Q: The target is the J domain of the uncharacterized J domain-containing protein C3E7.11c from Schizosaccharomyces pombe.

Target sequence: DYYDILNISVDADGDTIKKSYRRLAILYHPDKNRENPEAAREKFQKLAEAYQVLSDPKLREKYDKLG

Starting antibody Fv, with heavy chain (HC) and light chain (LC) each numbered sequentially: VH: EVQLVESGGGLVQPGGSLRLSCATSGFTLKIEEDSWVRQPPGKALEWLGFIRDFYGDETTEYSASVKGRFSISRDNSQSILYLQMNTLRAEDSATYYCARLDLETTELAYWGQGTSVTVSS VL: DIVMTQSPSSLAVSAGEKVTMSCKSSQSLLYSLFNINLLAWYQQKPGQSPKLLIYWASNRASGVPDRFTGSGSGTDFTLTINGVQAEDLAVYYCKQSYSLDTFGGGTKLELK

Structure prediction before any mutation:
């Protein structure tokens, strides 16, 4: 669930979505995740995917309807 | 409210082992990161490592100074964070803090009061 | 690892004066994706745990008086205290979180 991945409510506005993405992206920077960088890359990719869908109103509307 | 309380410090001989505990107010968030930081008497703070939980996936990272000798773990049922210290040396003598990352600032914002470790022959 | 160098190691000022202290990193702390410098300042009063003062180089943490100002970018950062008060007696540490965390050596503030 993209809302769970970004640690936000389903009611989150665009500013909240952007702020959560930024905070989580900082934590999963490769230089902070040296022991298993491919796992960190996977987490980062999940964050980026959730952001791409939820930050675009049209994509978010489609995502919410498919639920 | 976030609360952290360290315990388990004391006097230990060189080459010995010691396990420190950090009682927490809980591991209730899907994304959490807790660190151990030490401070030798009269000296600077030194970050030692973290344990991070991302939706049940735990990872650890360590500073070069303790990697291979120290390990961080947690017990979710008791809400306790641990630091296992092996092969202790005199230079490991310090006050040891546990600290929790605040997601809003992405920095260590919640700190315990510290527990003292003295490694002496 | 990123080396953090603080200067001066100590300084003494009178109450009400302006204080500046320096923190330099061995490489840039700028996370270019978000244009954020991952540099924090901590205050540690005698006998106490560290307290977060400044995050992302220039943002004050909750409850921190506005006399504390962080500035700088890249590799050069400054903490300024405008109108030092008696309760500001502490050691001040910078810390980078761009990579695995490292602290500077600290700047001890003494009041005359």
């Amino acid at each position: 669930d993209y809302y769970d991945i970004l640690n936000i409510s389903v009611d989150a506005d665009g500013d909240t979505i952007k702020k959560s993405y930024r905070r989580l992206a900082i934590l999963y920077h490769p230089d902070k995740n040296r022991e298993n960088p491919e796992a960190a890359r996977e987490k980062f990719q999940k964050l980026a995917e959730a952001y791409q869908v939820l930050s675009d109103p049209k994509l978010r509307e489609k995502y919410d309807k498919l639920g | 409210e976030v609360q952290l309380v360290e315990s388990g410090g004391g006097l230990v001989q060189p080459g010995g082992s010691l396990r420190l505990s950090c009682a927490t107010s809980g591991f209730t968030l899907k994304i959490e990161e807790d660190s151990w930081v030490r401070q030798p008497p009269g000296k600077a703070l030194e970050w030692l490592g973290f344990i991070r939980d991302f939706y049940g996936d735990e990872t650890t990272e360590y500073s070069a100074s303790v990697k291979g000798r120290f390990s961080i773990s947690r017990d979710n049922s008791q809400s306790i964070l641990y630091l296992q210290m092996n092969t202790l040396r005199a230079e490991d003598s310090a006050t040891y803090y546990c600290a929790r990352l605040d997601l809003e600032t992405t920095e260590l914002a919640y700190w315990g009061q510290g527990t003292s470790v003295t490694v002496s022959s | 690892d990123i080396v953090m160098t603080q200067s001066p190691s100590s300084l003494a000022v009178s109450a009400g004066e302006k204080v500046t202290m320096s923190c330099k990193s061995s490489q840039s702390l700028l996370y270019s994706l978000f244009n954020i410098n991952l540099l924090a300042w901590y205050q540690q009063k005698p006998g106490q745990s560290p307290k977060l003062l400044i995050y992302w180089a220039s943002n004050r943490a909750s409850g921190v008086p506005d006399r504390f100002t962080g500035s700088g970018s890249g590799t050069d950062f400054t903490l300024t205290i405008n109108g030092v008060q008696a309760e500001d007696l502490a050691v001040y540490y910078c810390k980078q979180s761009y990579s695995l965390d490292t602290f500077g050596g600290g700047t001890k503030l003494e009041l005359k």

A: Every structure, and every gain, loss or tie in binding, is a computed estimate rather than a measurement.

Q: The first candidate combines HC Tyr55 to Leu, HC Glu104 to Asp and LC Tyr31 to Arg. Is that positive, negative or null for predicted affinity?

A: Positive, most likely. In CDR-L1, Arg31 gives up the tyrosine's contact with target Ile26, stays against His29 and adds a salt bridge to target Asp31. HC Leu55 loses a hydrogen bond to the backbone of target Asp4 but lies against both Asp4 and Ile5. HC Asp104 keeps the salt bridge to target Arg23. All three mutations carry forward as the reference for comparison.

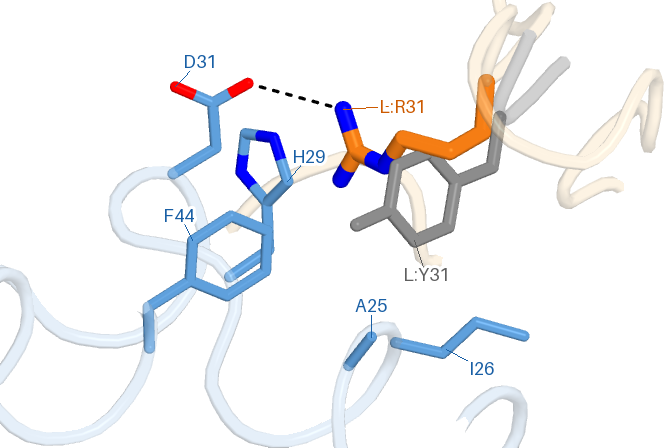
LC Tyr31 to Arg near target Ile26, His29 and Asp31, with the old side chain gray, the new one orange and target residues blue. These views use one predicted model apiece and draw its polar contacts as dashes; the text counts only contacts that most of the models share.

Q: Predict the consequence of changing LC Arg31 back to Tyr.

A: Probably weaker engagement. Tyrosine touches target Ala25, Ile26 and His29 and hydrogen-bonds to the Ala25 backbone, but the salt bridge to target Asp31 disappears. This lone reversal suggests that the charge pair is worth more than the ring's packing. Arginine stays.

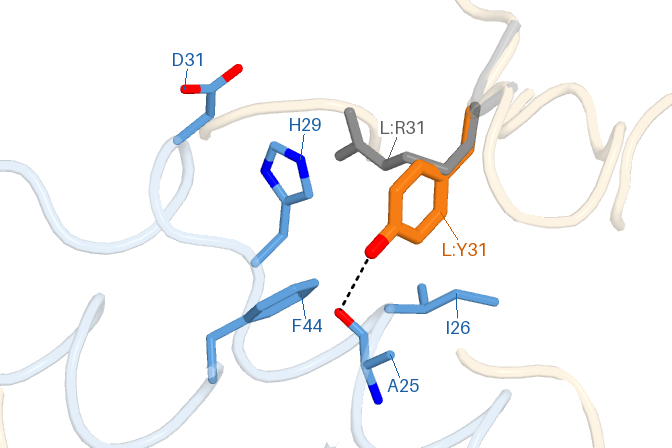
LC Arg31 to Tyr beside target Ala25, Ile26, His29 and Asp31.

Q: Is the HC Phe54 to Gly variant predicted to bind more weakly or more strongly than the reference?

A: More strongly, most likely. This CDR-H2 ring rests on target Asn7, Leu24 and Tyr28, whereas glycine only grazes Tyr28. Neighboring HC Leu55, however, trades target Asp4 for Tyr28. Removing the ring may let the loop settle with leucine against a more suitable, aromatic partner. This candidate becomes the reference.

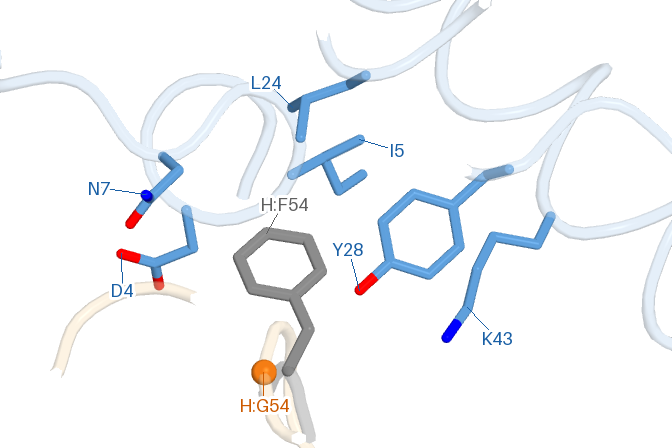
HC Phe54 to Gly near target Asn7, Leu24 and Tyr28.

Q: Does HC Thr106 to Leu leave affinity intact?

A: Yes, predicted affinity is about the same. This CDR-H3 position keeps target Arg23 and Ile26 and now reaches Leu27. Meanwhile LC Trp56 loses target Ile26 and HC Ile31 loses target Asn7, which may offset the added packing. Threonine stays.

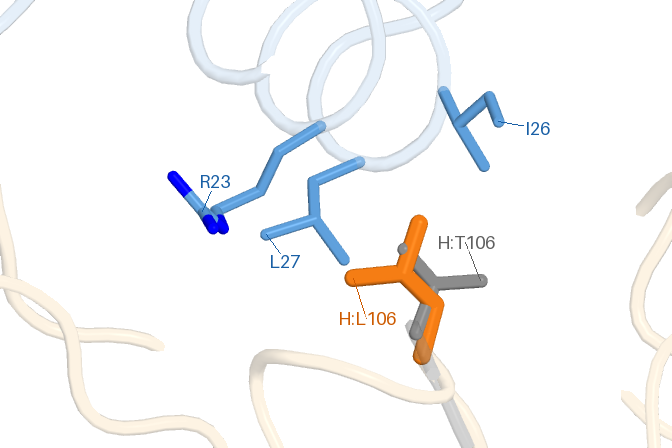
HC Thr106 to Leu beside target Arg23, Ile26 and Leu27.

Q: Rate HC Ile31 to Leu, LC Ser97 to His and LC Leu100 to Val together.

A: Negative, most likely. HC Leu31 moves from target Asn7 and Leu24 to Tyr28. In the reference, CDR-L3 surrounds target Lys32 with backbone hydrogen bonds from Ser97 and Ser99, packing from Leu100 and a salt bridge from Asp101. Here LC His97 still hydrogen-bonds to the lysine, but the rest is lost, and LC Val100 touches only target Arg34. That looser hold is a plausible cause, and the candidate is dropped.

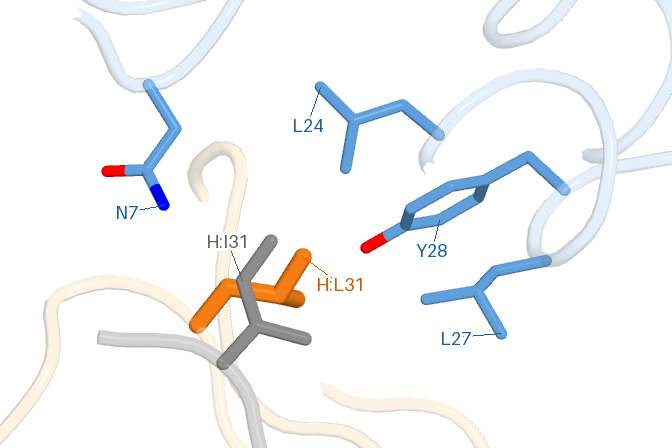
HC Ile31 to Leu among target Asn7, Leu24, Leu27 and Tyr28.

Q: What does HC Asp57 to Glu do to engagement?

A: Probably nothing. Either acid in this CDR-H2 position forms a salt bridge with target Lys43. The longer glutamate also leans on the lysine, to no evident benefit, so aspartate remains.

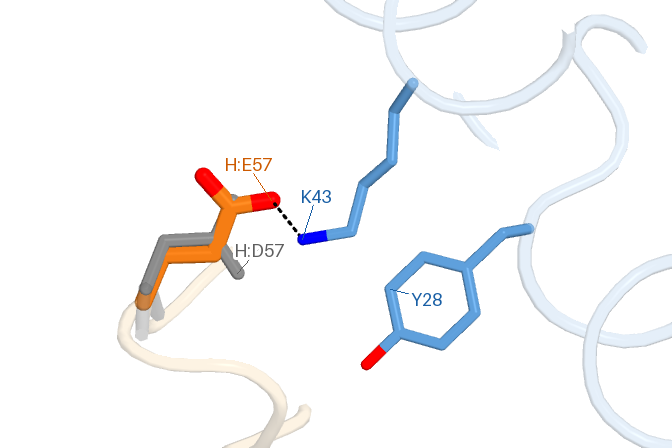
HC Asp57 to Glu near target Tyr28 and Lys43.

Q: Is the LC Phe34 to Tyr variant expected to bind more weakly or more strongly?

A: More weakly, most likely. Both rings sit in CDR-L1 against the target helix at Tyr21, Arg22 and Ala25, so the contacts do not explain the drop. The added hydroxyl may lose water without finding a partner. Phenylalanine stays.

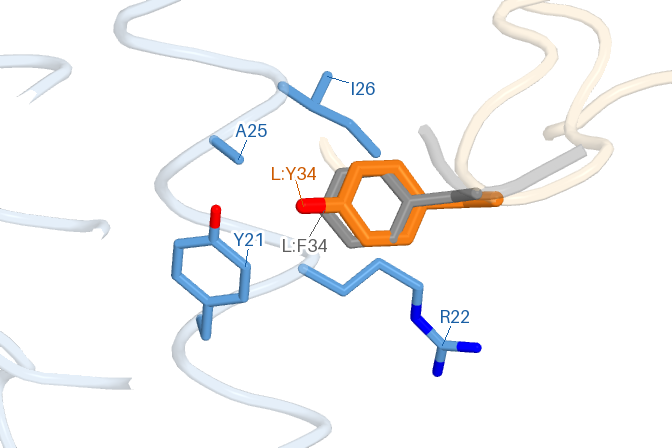
LC Phe34 to Tyr against target Tyr21, Arg22 and Ala25.

Q: Do HC Glu33 to Met, HC Asp104 to Lys and LC Ser97 to Tyr together leave affinity intact?

A: No, predicted affinity drops. HC Lys104 replaces the salt bridge to target Arg23 with contact between like-charged residues. LC Tyr97 loses the backbone hydrogen bond to target Lys32, and HC Met33, like the glutamate, hardly meets the target. HC Arg52 also slips off target Leu27. The charge reversal is a reasonable suspect, though it is not isolated. None is kept.

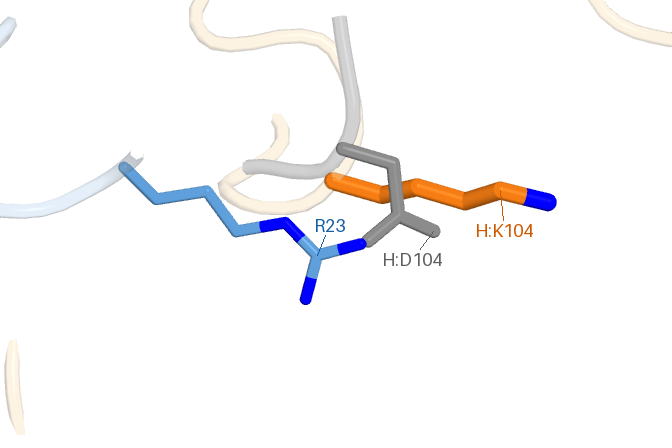
HC Asp104 to Lys beside target Arg23.

Q: Rate HC Thr59 to Ser for predicted affinity.

A: Null, most likely. Either residue only brushes target Asn33 from CDR-H2, so the methyl group seems to matter little. The reference is unchanged.

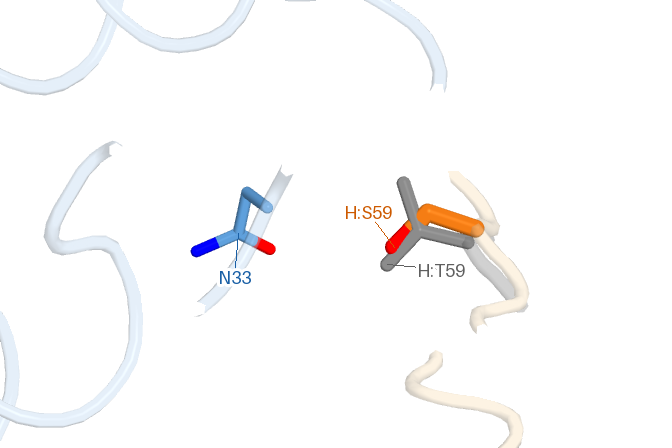
HC Thr59 to Ser near target Asn33.

Q: Predict the consequence of HC Leu101 to Asp, LC Tyr98 to His and LC Ser99 to Gln.

A: Probably no change in engagement. HC Asp101 gives up packing on target Leu27 and takes over the Arg23 salt bridge from HC Asp104. LC Gln99 keeps the backbone hydrogen bond to target Lys32 and adds one to Arg34, while LC His98 remains peripheral. LC Ile36 and Trp56 lose some packing on the target helix. Gains and losses seem to cancel, and the reference stands.

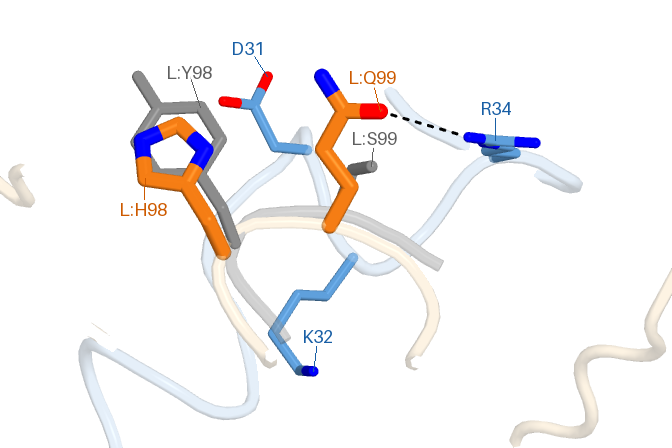
LC Ser99 to Gln and LC Tyr98 to His near target Asp31, Lys32 and Arg34.

Q: Is predicted binding weaker or stronger with HC Lys30 to Glu, HC Asp104 to Glu and LC Phe34 to Met?

A: Weaker, most likely. HC Glu30 still touches target Asn7, and HC Glu104 still pairs with target Arg23. LC Met34 holds target Arg22 and Ala25 but loses Tyr21. A flexible chain may cover this helix less well than a flat ring, although the HC mutations could also contribute. All are discarded.

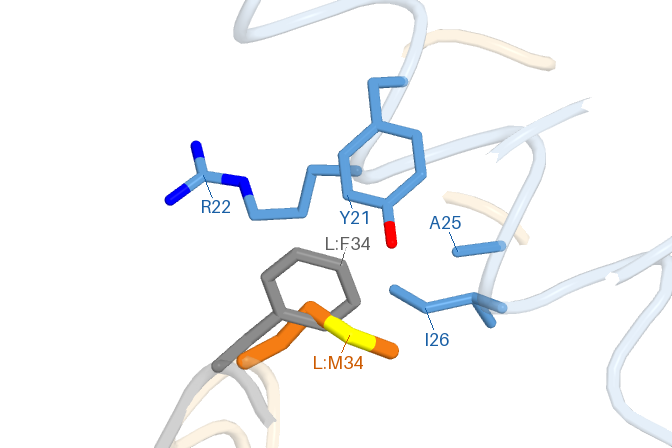
LC Phe34 to Met beside target Tyr21, Arg22 and Ala25.

Q: Does HC Arg52 to Ile leave affinity intact?

A: No, it is expected to fall. From CDR-H2, arginine lies along target Leu27 and Tyr28 and hydrogen-bonds to Asn33 and the Leu27 backbone. Isoleucine retains only the Tyr28 contact. The site appears to need both reach and hydrogen-bond donors, so arginine stays.

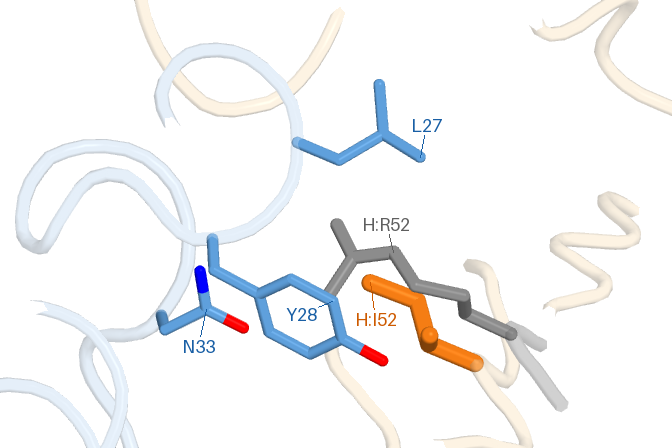
HC Arg52 to Ile among target Leu27, Tyr28 and Asn33.

Q: Rate the combination of HC Phe50 to Asp, HC Asp104 to Glu and LC Tyr98 to Glu.

A: Strongly negative, most likely. LC Glu98 puts a negative charge close to target Asp31, where tyrosine made only glancing contact, and LC Arg31 loses its salt bridge to that aspartate. HC Asp50 loses the phenylalanine's faint contact with target Lys32 and Asn33, while HC Glu104 retains target Arg23. Repulsion may explain much of the loss, but replacing HC Phe50 could also unsettle the antibody itself. The reference holds.

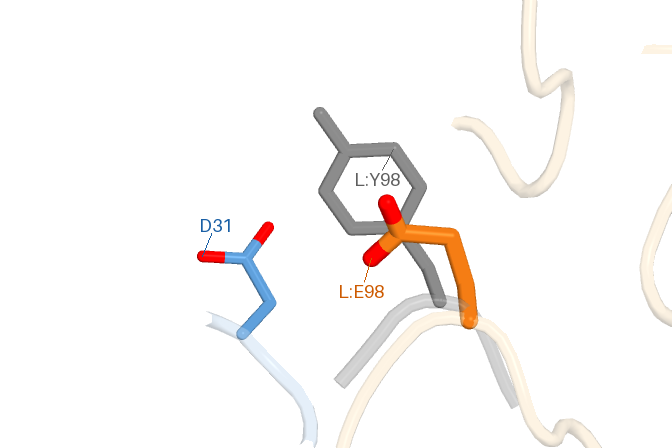
LC Tyr98 to Glu near target Asp31.

Q: What is the likely effect of LC Leu38 to Tyr on engagement?

A: Probably weaker engagement. Both side chains reach target Ile26 from CDR-L1, but with tyrosine present, LC Trp56 no longer does. The bulkier ring may crowd this hydrophobic cluster. Leucine is retained.

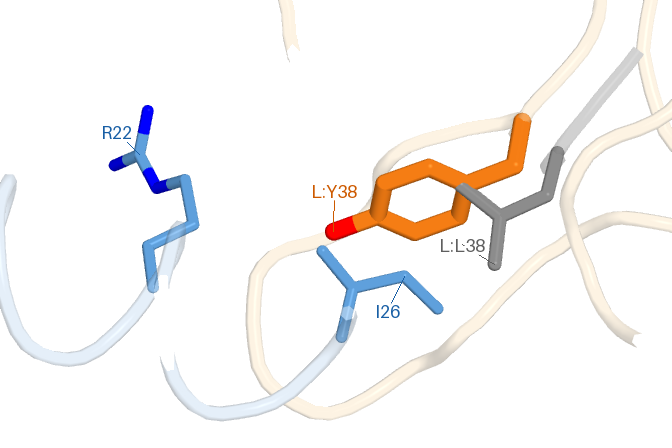
LC Leu38 to Tyr near target Arg22 and Ile26.

Q: With HC Ile31 to Leu alone, is the antibody predicted to bind more weakly or more strongly?

A: Probably neither. This CDR-H1 residue again exchanges target Asn7 and Leu24 for Tyr28, apparently an even trade. That points to the LC mutations at 97 and 100 as the source of the earlier combination's loss, without separating the two. Isoleucine stays.

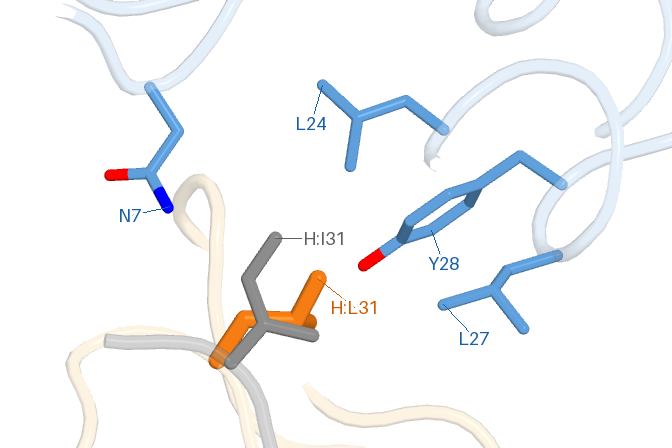
HC Ile31 to Leu among target Asn7, Leu24, Leu27 and Tyr28.

Q: Is affinity preserved with HC Glu33 to Pro?

A: No, the prediction is a decrease. Glutamate only skims target Leu27, and proline makes no lasting contact. However, HC Arg52 loses its packing and hydrogen bond at target Leu27, shifting toward Lys32 and Asn33. The CDR-H1 glutamate may help position that arginine, which also lost Leu27 packing in the Met33 candidate. Glutamate is kept.

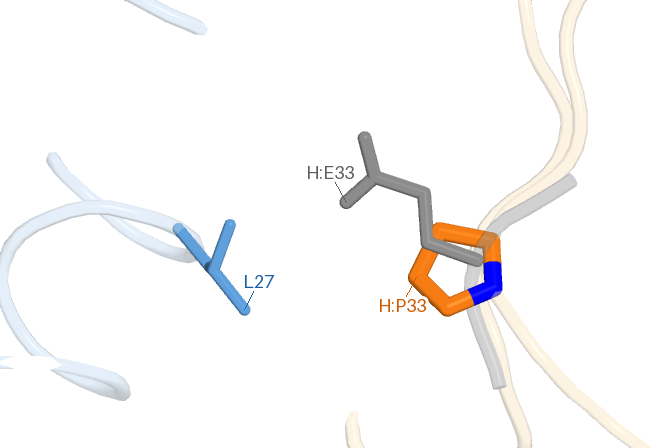
HC Glu33 to Pro near target Leu27.

Q: Rate HC Ile31 to Phe, HC Arg52 to Lys and LC Leu38 to Asp together.

A: Strongly negative, most likely. HC Phe31 adds target Tyr28 to Asn7 and Leu24. HC Lys52 preserves the arginine's hydrogen bonding but loses packing on target Leu27, and LC Asp38 all but leaves target Ile26. LC Ile36 also loses target Arg22, and LC Ser99 its bond to target Lys32. A charge beside hydrophobic Ile26 is plausibly costly, though no single mutation can be blamed. The candidate is set aside.

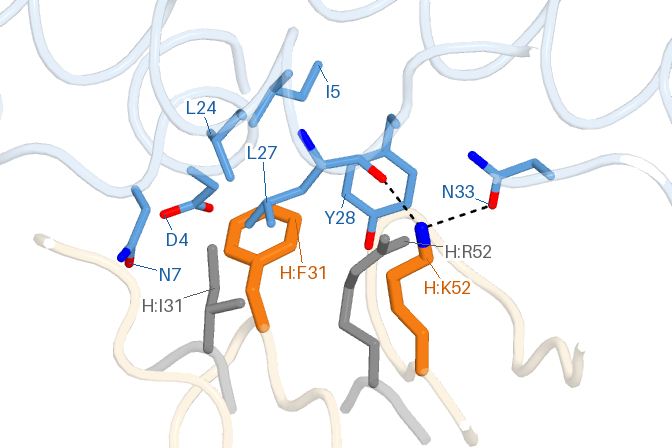
HC Ile31 to Phe and HC Arg52 to Lys near target Asn7, Leu24, Leu27, Tyr28 and Asn33.

Q: Which design comes out best overall?

A: The one with HC Phe54 to Gly, HC Tyr55 to Leu, HC Glu104 to Asp and LC Tyr31 to Arg. Its interface is modelled with confidence, and it is predicted to bind better than the start.

Final sequence: VH: EVQLVESGGGLVQPGGSLRLSCATSGFTLKIEEDSWVRQPPGKALEWLGFIRDGLGDETTEYSASVKGRFSISRDNSQSILYLQMNTLRAEDSATYYCARLDLDTTELAYWGQGTSVTVSS VL: DIVMTQSPSSLAVSAGEKVTMSCKSSQSLLRSLFNINLLAWYQQKPGQSPKLLIYWASNRASGVPDRFTGSGSGTDFTLTINGVQAEDLAVYYCKQSYSLDTFGGGTKLELK

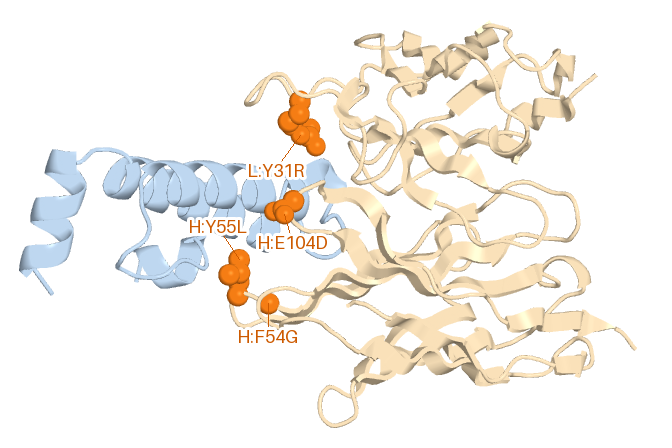
The final complex, with the target pale blue, the binder pale orange and side chains that differ from the start as orange spheres.

Q: What does this target want from a binder?

A: Along the target helix from Tyr21 to Tyr28, the predictions favor well-fitted hydrophobic side chains: LC Phe34 over Tyr21, Arg22 and Ala25, and LC Leu38 with Trp56 on Ile26. Near target Tyr28, they favor glycine at HC 54 beside leucine at HC 55, and the long, hydrogen-bonding HC Arg52 spanning target Leu27 to Asn33.

Around that core, they favor complementary charges: LC Arg31 for target Asp31, a CDR-H3 acid for target Arg23, and either acid at HC 57 for target Lys43. Target Lys32 is best left enclosed by the CDR-L3 backbone, LC Leu100 and LC Asp101.

Conservative swaps at HC 31 and 59 look neutral, as does leucine at HC 106. The predictions argue against tyrosine at LC 31, 34 or 38, isoleucine at HC 52 and proline at HC 33. Less certainly, since these appear only in combinations, they discourage an acid beside target Asp31 or Ile26 and a lysine facing target Arg23.